Design review: a nanobody against a Rhizobium LprI family lysozyme inhibitor

Target sequence: MDKSDGSNAAWGGCGQQWLKREDDKLNATWKKVFEQATGQTKTDLLAEQRLWNTYKEGSCQLYANGDWGAERAVLDYVSCRAGVIDKRITDLESYGELFKGN

Starting nanobody: QVQLQESGGGLVQAGGSLRLSCVASGRTSGIKHMVWFRQAPGKERKFVAAISPHGTFLAESVKGRFTISRDNAKNTVHLQMNSLKPEDTAVYYCHSTVDDSGESYWGKGTQVTVSS

Folding the sequences together gives this model.
Amino acid sequence: MDKSDGSNAAWGGCGQQWLKREDDKLNATWKKVFEQATGQTKTDLLAEQRLWNTYKEGSCQLYANGDWGAERAVLDYVSCRAGVIDKRITDLESYGELFKGN
Amino acid sequence: QVQLQESGGGLVQAGGSLRLSCVASGRTSGIKHMVWFRQAPGKERKFVAAISPHGTFLAESVKGRFTISRDNAKNTVHLQMNSLKPEDTAVYYCHSTVDDSGESYWGKGTQVTVSS
């Protein structure tokens, strides 16, 4: 998990706890959905998830690059990253619905 | 192109309650989560609570006293603040980022003052 530039332990820790809970939910959702996928769909889903992980790692870095001030580097970064993870959870859940009945 | 507007702040005695609202307007389709922060005088902004489609999260300092909820029909998030203490005195801000673009939005804040 990335550490925020300029974070203090009190609310930097709260932001990291929030992101960890989001990551844990993503990982649980991923396991369920990936288990449901078969054949070429399973191969393509895995490839998509690897690309998404690369995107996630690069996401929101604009807030942490020094151009937006130290406060945004922590606050906006954490919020942005949580949103990226939340959207992926929703998208994976949609795939899971599609796969039901396979 | 999104506006966030807080309301519900004010002066209250310790032990009292307030209910803050954050209304999102404009192009809100990508606004899926909402975060409350607060800033005491001379201090950095601190995380208070978040709500998303997948749950809520509260800072340890407010657990058991604050509740966050969402009214999707009105694009409104509420922060119910009970058992208020003088250390809860701050400007409270709502914040979000758009889920596709990461574009960041902040409200202008609403003042909460808790007198001892």

The site on this LprI family protein is helical. Target Trp18 lies against binder His33, Val35, Ala50 and Phe57, while the nanobody's framework covers target Leu75. CDR2 reaches target Arg21, Lys25 and Asp86, and CDR3 runs along target Tyr63, Asp76, Ser79 and Lys87. Numbering is sequential along each chain and follows no antibody scheme.

All structures and effects here come from comparing computed models, and none is measured. Each variant is built on the parent, meaning the best design up to that point.

Variant 1. Leucine goes in place of Thr97, a CDR3 residue that hydrogen-bonds to the backbone of target Ser79 and rests against Ser79 and Cys80. The binder with this mutation is predicted to underperform the parent by a wide margin. It has no reliable modelled pose, so a need for the threonine's hydrogen bond in this parent is only a guess.

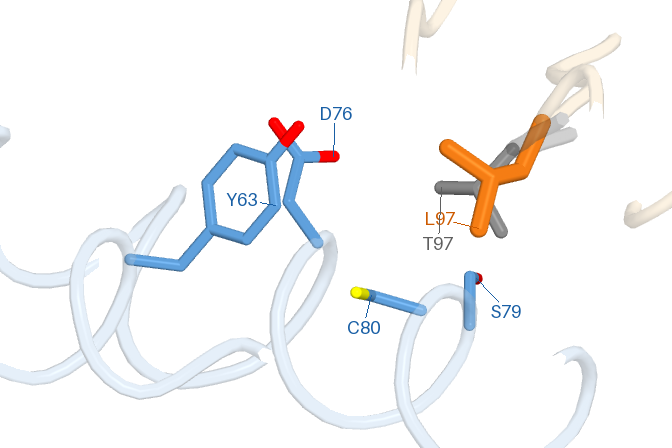
Leucine in place of Thr97 near target Tyr63, Asp76, Ser79 and Cys80, with the old side chain gray, the new one orange and target residues blue. The close-ups each come from a single predicted structure, whose polar contacts are dashed; the text counts only contacts that most of the models share.

Variant 2. Aspartate in place of Ala50 comes with tyrosine in place of His95. The alanine touches target Trp18, and the histidine hydrogen-bonds to target Ser79. After these mutations, predicted affinity is much lower. The binder cannot be placed with confidence. Burying a charge against tryptophan is plausibly costly, but either mutation could be responsible.

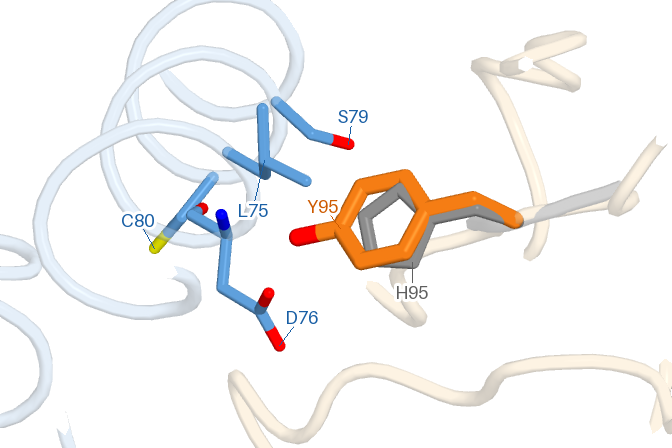
Tyrosine in place of His95, overlaid on the parent's pose near target Leu75, Asp76 and Ser79.

Variant 3. Arginine in place of His95 alters the same contact with target Ser79, this time alone. Applied to this binder, the mutation is predicted to be strongly detrimental to binding. No dependable pose emerges. The longer, charged side chain may not fit among its present neighbors.

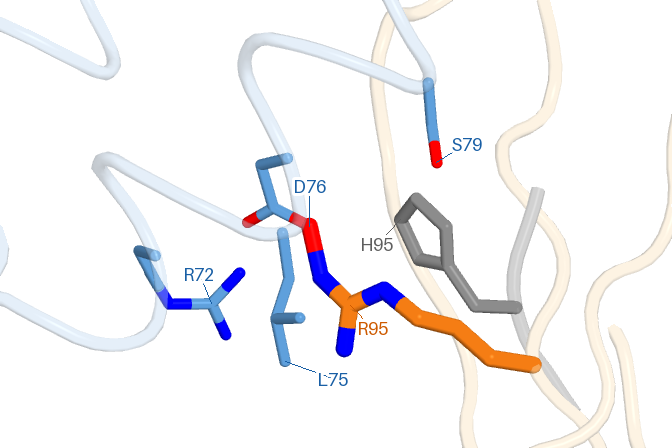
Arginine in place of His95, with target Arg72, Leu75, Asp76 and Ser79.

Variant 4. Phenylalanine goes in place of Gly55, a CDR2 residue that only grazes target Arg21. This variant gains predicted affinity and becomes the parent. The ring lies against target Arg21, Glu22 and Lys25, although binder Thr56 loses its backbone hydrogen bond to Arg21. The gain probably comes from covering the aliphatic stems of these charged residues, which glycine leaves open.

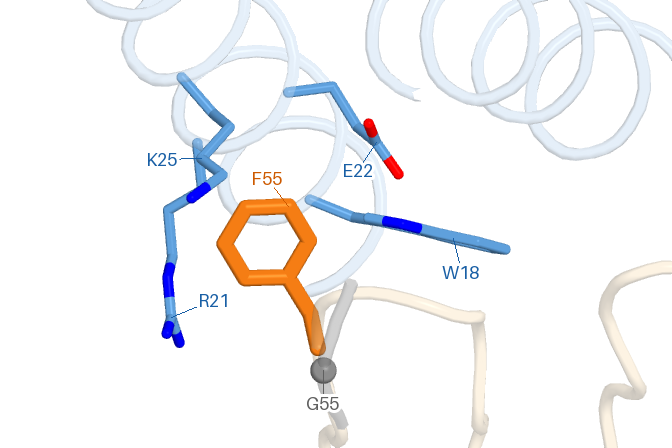
Phenylalanine in place of Gly55, with target Trp18, Arg21, Glu22 and Lys25.

Variant 5. Threonine in place of Phe55 removes that ring from target Arg21, Glu22 and Lys25, and arginine in place of His95 replaces a partner of target Ser79. The binder with both is predicted to roughly match the parent, which is kept. Thr55 retains the packing and hydrogen-bonds to target Trp18 and Glu22, while Arg95 forms a salt bridge with target Asp76. Hydrogen bonds from binder residues 33, 95 and 97 to target Ser79 are lost, perhaps offsetting the gains.

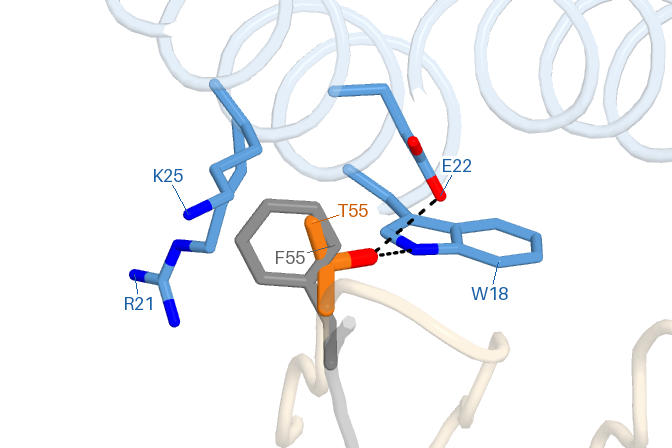
Threonine in place of Phe55, with target Trp18, Arg21, Glu22 and Lys25.

Variant 6. CDR3 takes leucine in place of Asp99, which leans on target Lys87, and alanine in place of Gly102, whose backbone hydrogen-bonds to target Tyr63. After these mutations, computed affinity is far lower. Leu99 touches target Val84 and Lys87, and Ala102 keeps the backbone bond. Binder His54 and Asp100 lose contact with target Lys25 and Lys87 respectively, but that hardly explains so large a drop.

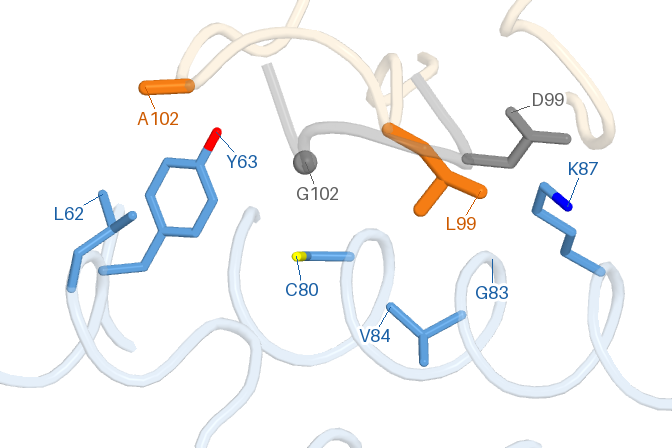
Leucine in place of Asp99 and alanine in place of Gly102, with target Tyr63, Val84 and Lys87.

Variant 7. Threonine in place of Phe55 is paired with leucine in place of Thr97. The phenylalanine covers target Arg21, Glu22 and Lys25, and the outgoing threonine hydrogen-bonds to target Ser79. The pair is predicted to benefit binding and is carried forward. Thr55 again hydrogen-bonds to target Trp18 and Glu22, binder Ser52 also bonds to Glu22, and Leu97 spans target Tyr63, Asp76, Ser79 and Cys80. Neither mutation earns sole credit, though the contrast with variant 1 suggests that leucine's value depends on the rest of the interface.

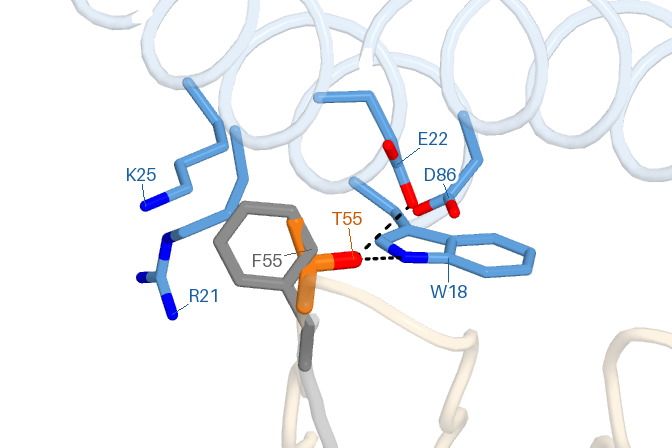
Threonine in place of Phe55, with target Trp18, Arg21, Glu22 and Asp86.

Variant 8. Alanine goes in place of Gly102, whose backbone now hydrogen-bonds to target Tyr63 and Arg72. The alanine variant loses predicted affinity. The bond to Arg72 survives, but that to Tyr63 does not, and binder His54 stops packing against target Glu93. Glycine's backbone freedom may help this loop settle on the target.

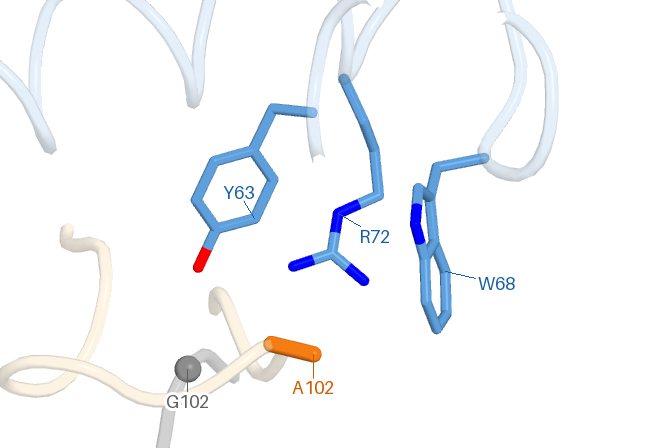
Alanine in place of Gly102, with target Tyr63, Trp68 and Arg72.

Variant 9. Valine goes in place of His54, which hydrogen-bonds to target Asp86 and Glu93 and contacts Lys25, Ile89 and Thr90. The binder with valine is expected to fall far short of the parent. Val54 reaches only target Asp86 and Ile89, with no hydrogen bonds, and its CDR2 neighbors lose packing. This acidic patch probably calls for histidine's reach and polar nitrogens.

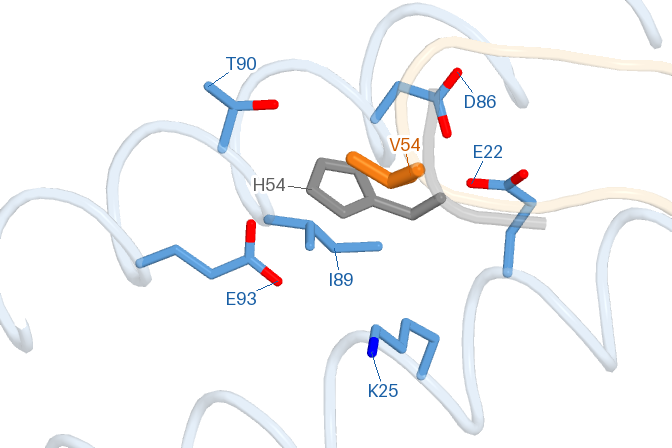
Valine in place of His54, with target Asp86, Ile89 and Glu93.

Variant 10. Isoleucine goes in place of His54, the partner of target Asp86 and Glu93, and threonine in place of Gly102, the partner of target Tyr63 and Arg72. After both mutations, modelled affinity is much lower. The pose is too uncertain to read, but the result agrees with the separate losses at these positions in variants 8 and 9.

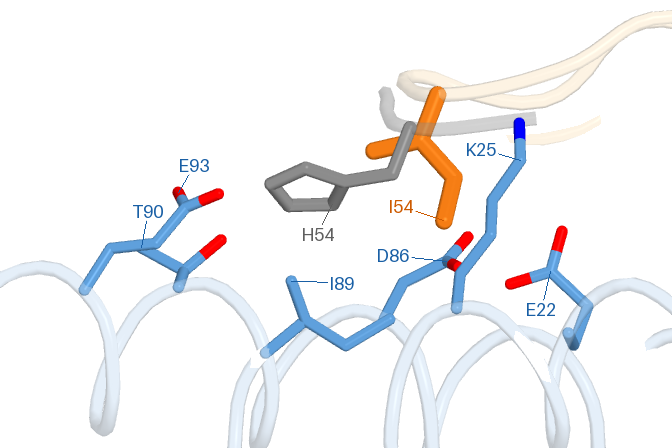
Isoleucine in place of His54, with target Lys25, Asp86, Ile89 and Glu93.

Variant 11. Leucine in place of His33 comes with tryptophan in place of Ala50. Both old residues touch target Trp18, and the histidine also meets target Ser79. Together the mutations are predicted to be highly detrimental to binding. No trustworthy pose results. A bulky indole may crowd target Trp18, though its effect is not isolated.

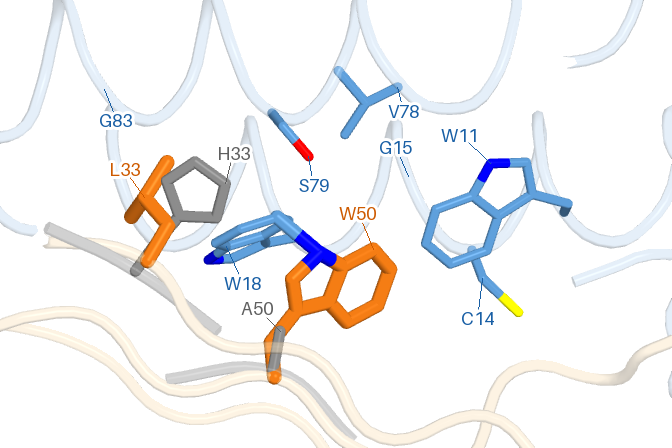
Leucine in place of His33 and tryptophan in place of Ala50, with target Trp11, Trp18 and Ser79.

Variant 12. Arginine goes in place of both Lys32, which has no stable target contact, and His95, which now only brushes target Leu75 and Asp76. This variant gains predicted affinity and becomes the parent. Arg32 forms a salt bridge with target Asp86, lies against Lys87 and hydrogen-bonds to Thr90. Arg95 pairs with target Glu71 and Asp76 and rests on Leu75. Both probably turn nearly idle positions into useful charge pairs, in unknown shares. Unlike in variant 3, the outgoing histidine has no bond to target Ser79 to give up.

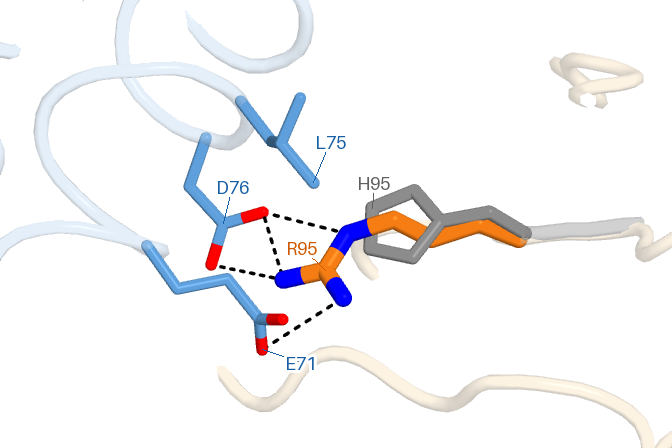
Arginine in place of His95, with target Glu71, Leu75 and Asp76.

Variant 13. Tyrosine goes in place of Arg32, which pairs with target Asp86, and threonine in place of Leu97, which covers target Tyr63, Asp76, Ser79 and Cys80. The binder with both is predicted to underperform the parent badly. Tyr32 packs along target Gly83, Asp86 and Lys87 and bonds to the Lys87 backbone, but cannot form a salt bridge. Thr97 makes only glancing contact. Lost charge pairing and lost packing may both contribute.

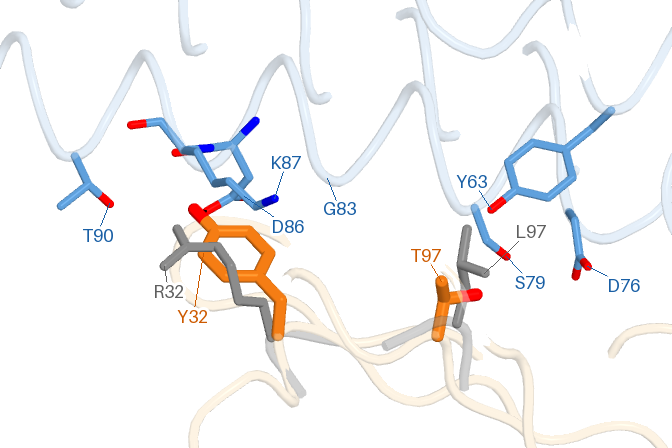
Tyrosine in place of Arg32 and threonine in place of Leu97, with target Tyr63, Asp76, Asp86 and Lys87.

Variant 14. Serine goes in place of His33, which touches target Trp18 and Ser79, and in place of Thr56, whose backbone hydrogen-bonds to target Arg21. After these mutations, predicted affinity is about the same, and the parent stays. Ser33 still meets target Trp18, and Ser56 keeps the backbone bond, suggesting that neither original side chain is essential.

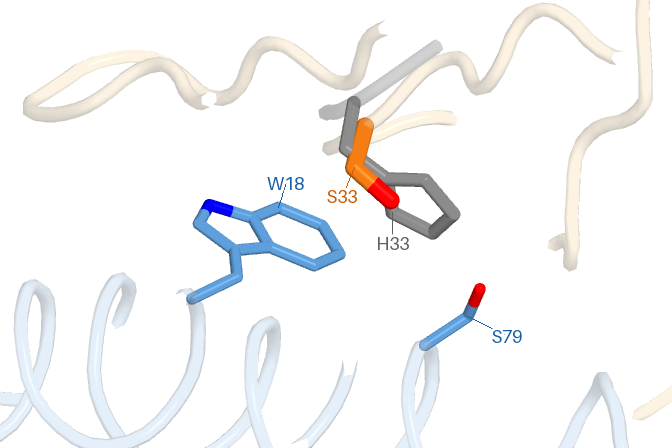
Serine in place of His33, with target Trp18 and Ser79.

Variant 15. Phenylalanine goes in place of Ser52, which hydrogen-bonds to target Glu22 and Asp86, and tyrosine in place of Arg95, which pairs with target Glu71 and Asp76. This combination is predicted to be very harmful to binding. Phe52 packs against target Trp18, Ala82, Gly83 and Asp86 without the serine's bonds. Tyr95 trades salt bridges for hydrogen bonds to target Asp76 and Ser79. Added aromatic surface seems a poor substitute for the original carboxylate partners.

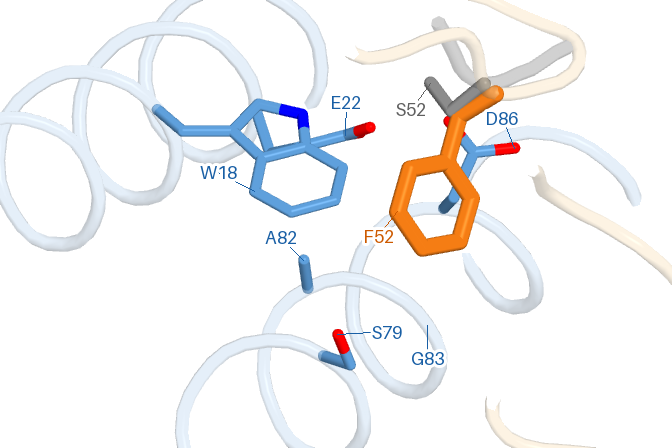
Phenylalanine in place of Ser52, with target Trp18, Glu22 and Asp86.

Variant 16. Tyrosine in place of Glu103 comes with arginine in place of Ser104. The glutamate forms a salt bridge with target Arg72, and the serine hydrogen-bonds to target Asp76. This variant loses a great deal of predicted affinity. Tyr103 scarcely reaches target Arg72, and Arg104 touches target Asp76 without pairing, perhaps because binder Arg95 already engages it. Either lost polar link could matter.

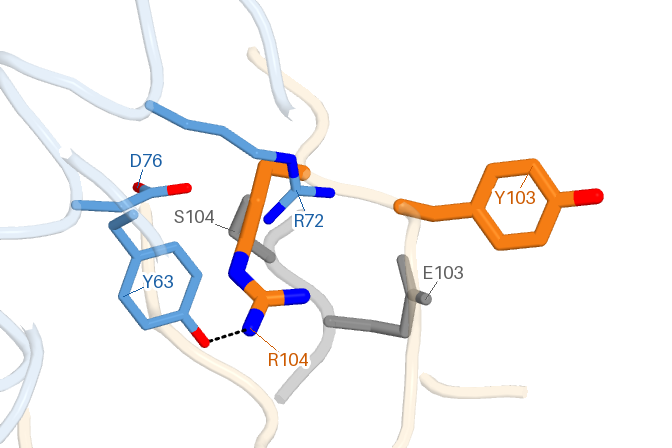
Tyrosine in place of Glu103 and arginine in place of Ser104, with target Tyr63, Arg72 and Asp76.

Variant 17. Glutamine goes in place of Val35, which sits against target Trp11 and Trp18. The binder with glutamine is predicted to bind far more weakly than the parent. Gln35 keeps target Trp18 and hydrogen-bonds to Ser79, but leaves Trp11. Binder Arg95 loses its bridge to target Glu71, and binder Leu97 its packing against target Tyr63 and Asp76. A longer, polar side chain in this hydrophobic center probably unsettles its neighbors.

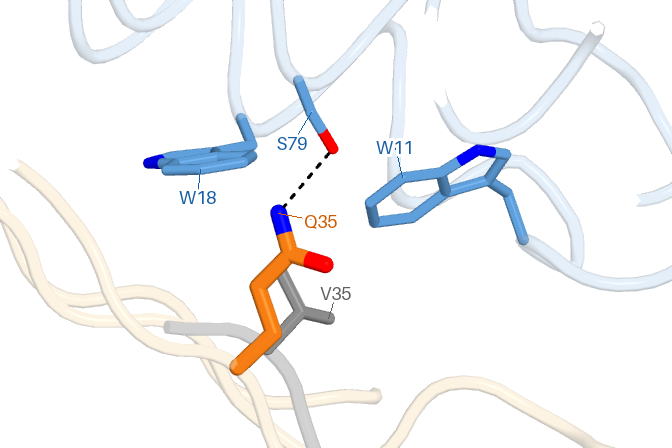
Glutamine in place of Val35, with target Trp11, Trp18 and Ser79.

Variant 18. Lysine goes in place of Thr55, which hydrogen-bonds to target Trp18 and Glu22 and touches Arg21. After this mutation, expected affinity is far lower. No pose is reliable enough to show why. Uncharged phenylalanine and threonine both fit here, so repulsion from target Arg21 and Lys25 is a possible cause.

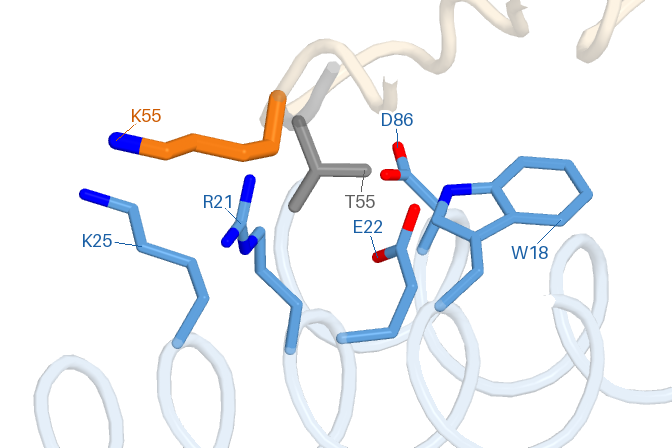
Lysine in place of Thr55, overlaid on the parent's pose near target Arg21, Glu22 and Lys25.

Variant 19. Lysine goes in place of Arg32, which engages target Asp86, Lys87 and Thr90, and glycine in place of Leu97, which covers target Tyr63, Asp76, Ser79 and Cys80. This variant loses predicted affinity. Lys32 finds no lasting contact, and Gly97 only skims target Ser79. Binder Val98 takes up contact with target Tyr63 and Asp76, which may soften the loss.

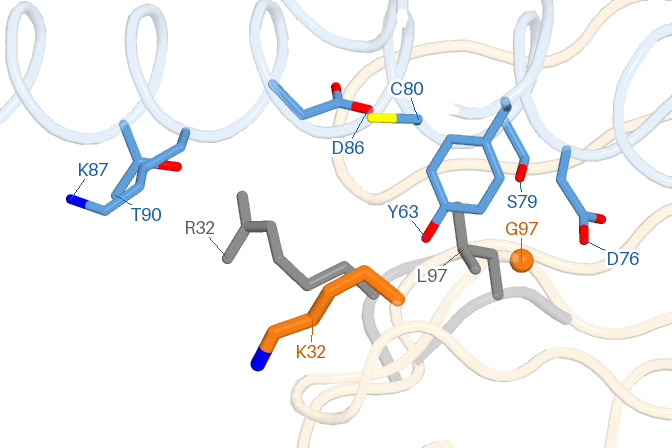
Lysine in place of Arg32 and glycine in place of Leu97, with target Tyr63, Ser79, Asp86 and Thr90.

The best design overall is variant 12, with arginine in place of Lys32 and His95, threonine in place of Gly55 and leucine in place of Thr97. It is predicted to bind far better than the starting nanobody, through a confidently modelled interface.

Final sequence: QVQLQESGGGLVQAGGSLRLSCVASGRTSGIRHMVWFRQAPGKERKFVAAISPHTTFLAESVKGRFTISRDNAKNTVHLQMNSLKPEDTAVYYCRSLVDDSGESYWGKGTQVTVSS

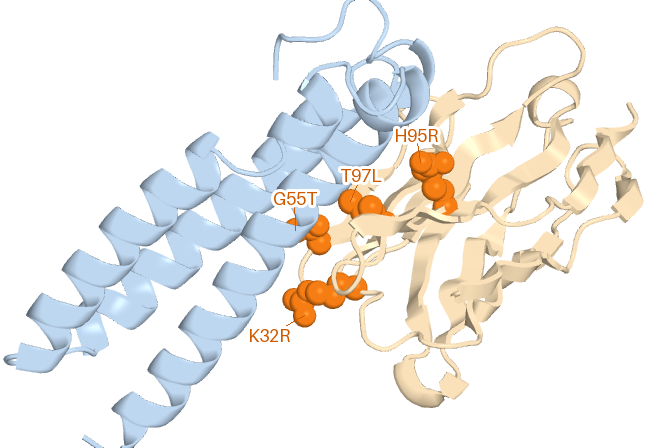
The whole final complex, with the target pale blue, the binder pale orange and side chains that differ from the start as orange spheres.

The predictions favor a hydrophobic center ringed by partners for the target's acidic residues. Binder Val35, Phe37, Phe47, Ala50 and Phe57 cover the surface around target Trp11 and Trp18, and position 35 appears to need a compact, nonpolar side chain. In CDR2, they favor histidine at 54 for target Asp86 and Glu93, and small hydroxyl side chains at 52 and 55 for target Glu22, though phenylalanine also serves at 55.

They also favor arginine at binder position 32 for target Asp86, arginine at 95 for target Glu71 and Asp76, and leucine at 97 for packing near target Tyr63. These gains come in combinations, and Arg95 or Leu97 alone is predicted to weaken the starting binder greatly. Binder Gly102, Glu103 and Ser104 are best kept for their polar links, while positions 33 and 56 tolerate serine.

The clearest things to avoid in the binder are glutamine at 35, an aliphatic residue at 54, lysine at 55 and a side chain at 102. Bulk or charge at 50, and aromatic rings at 32, 52, 95 or 103, also look unfavorable, though only on the evidence of paired mutations.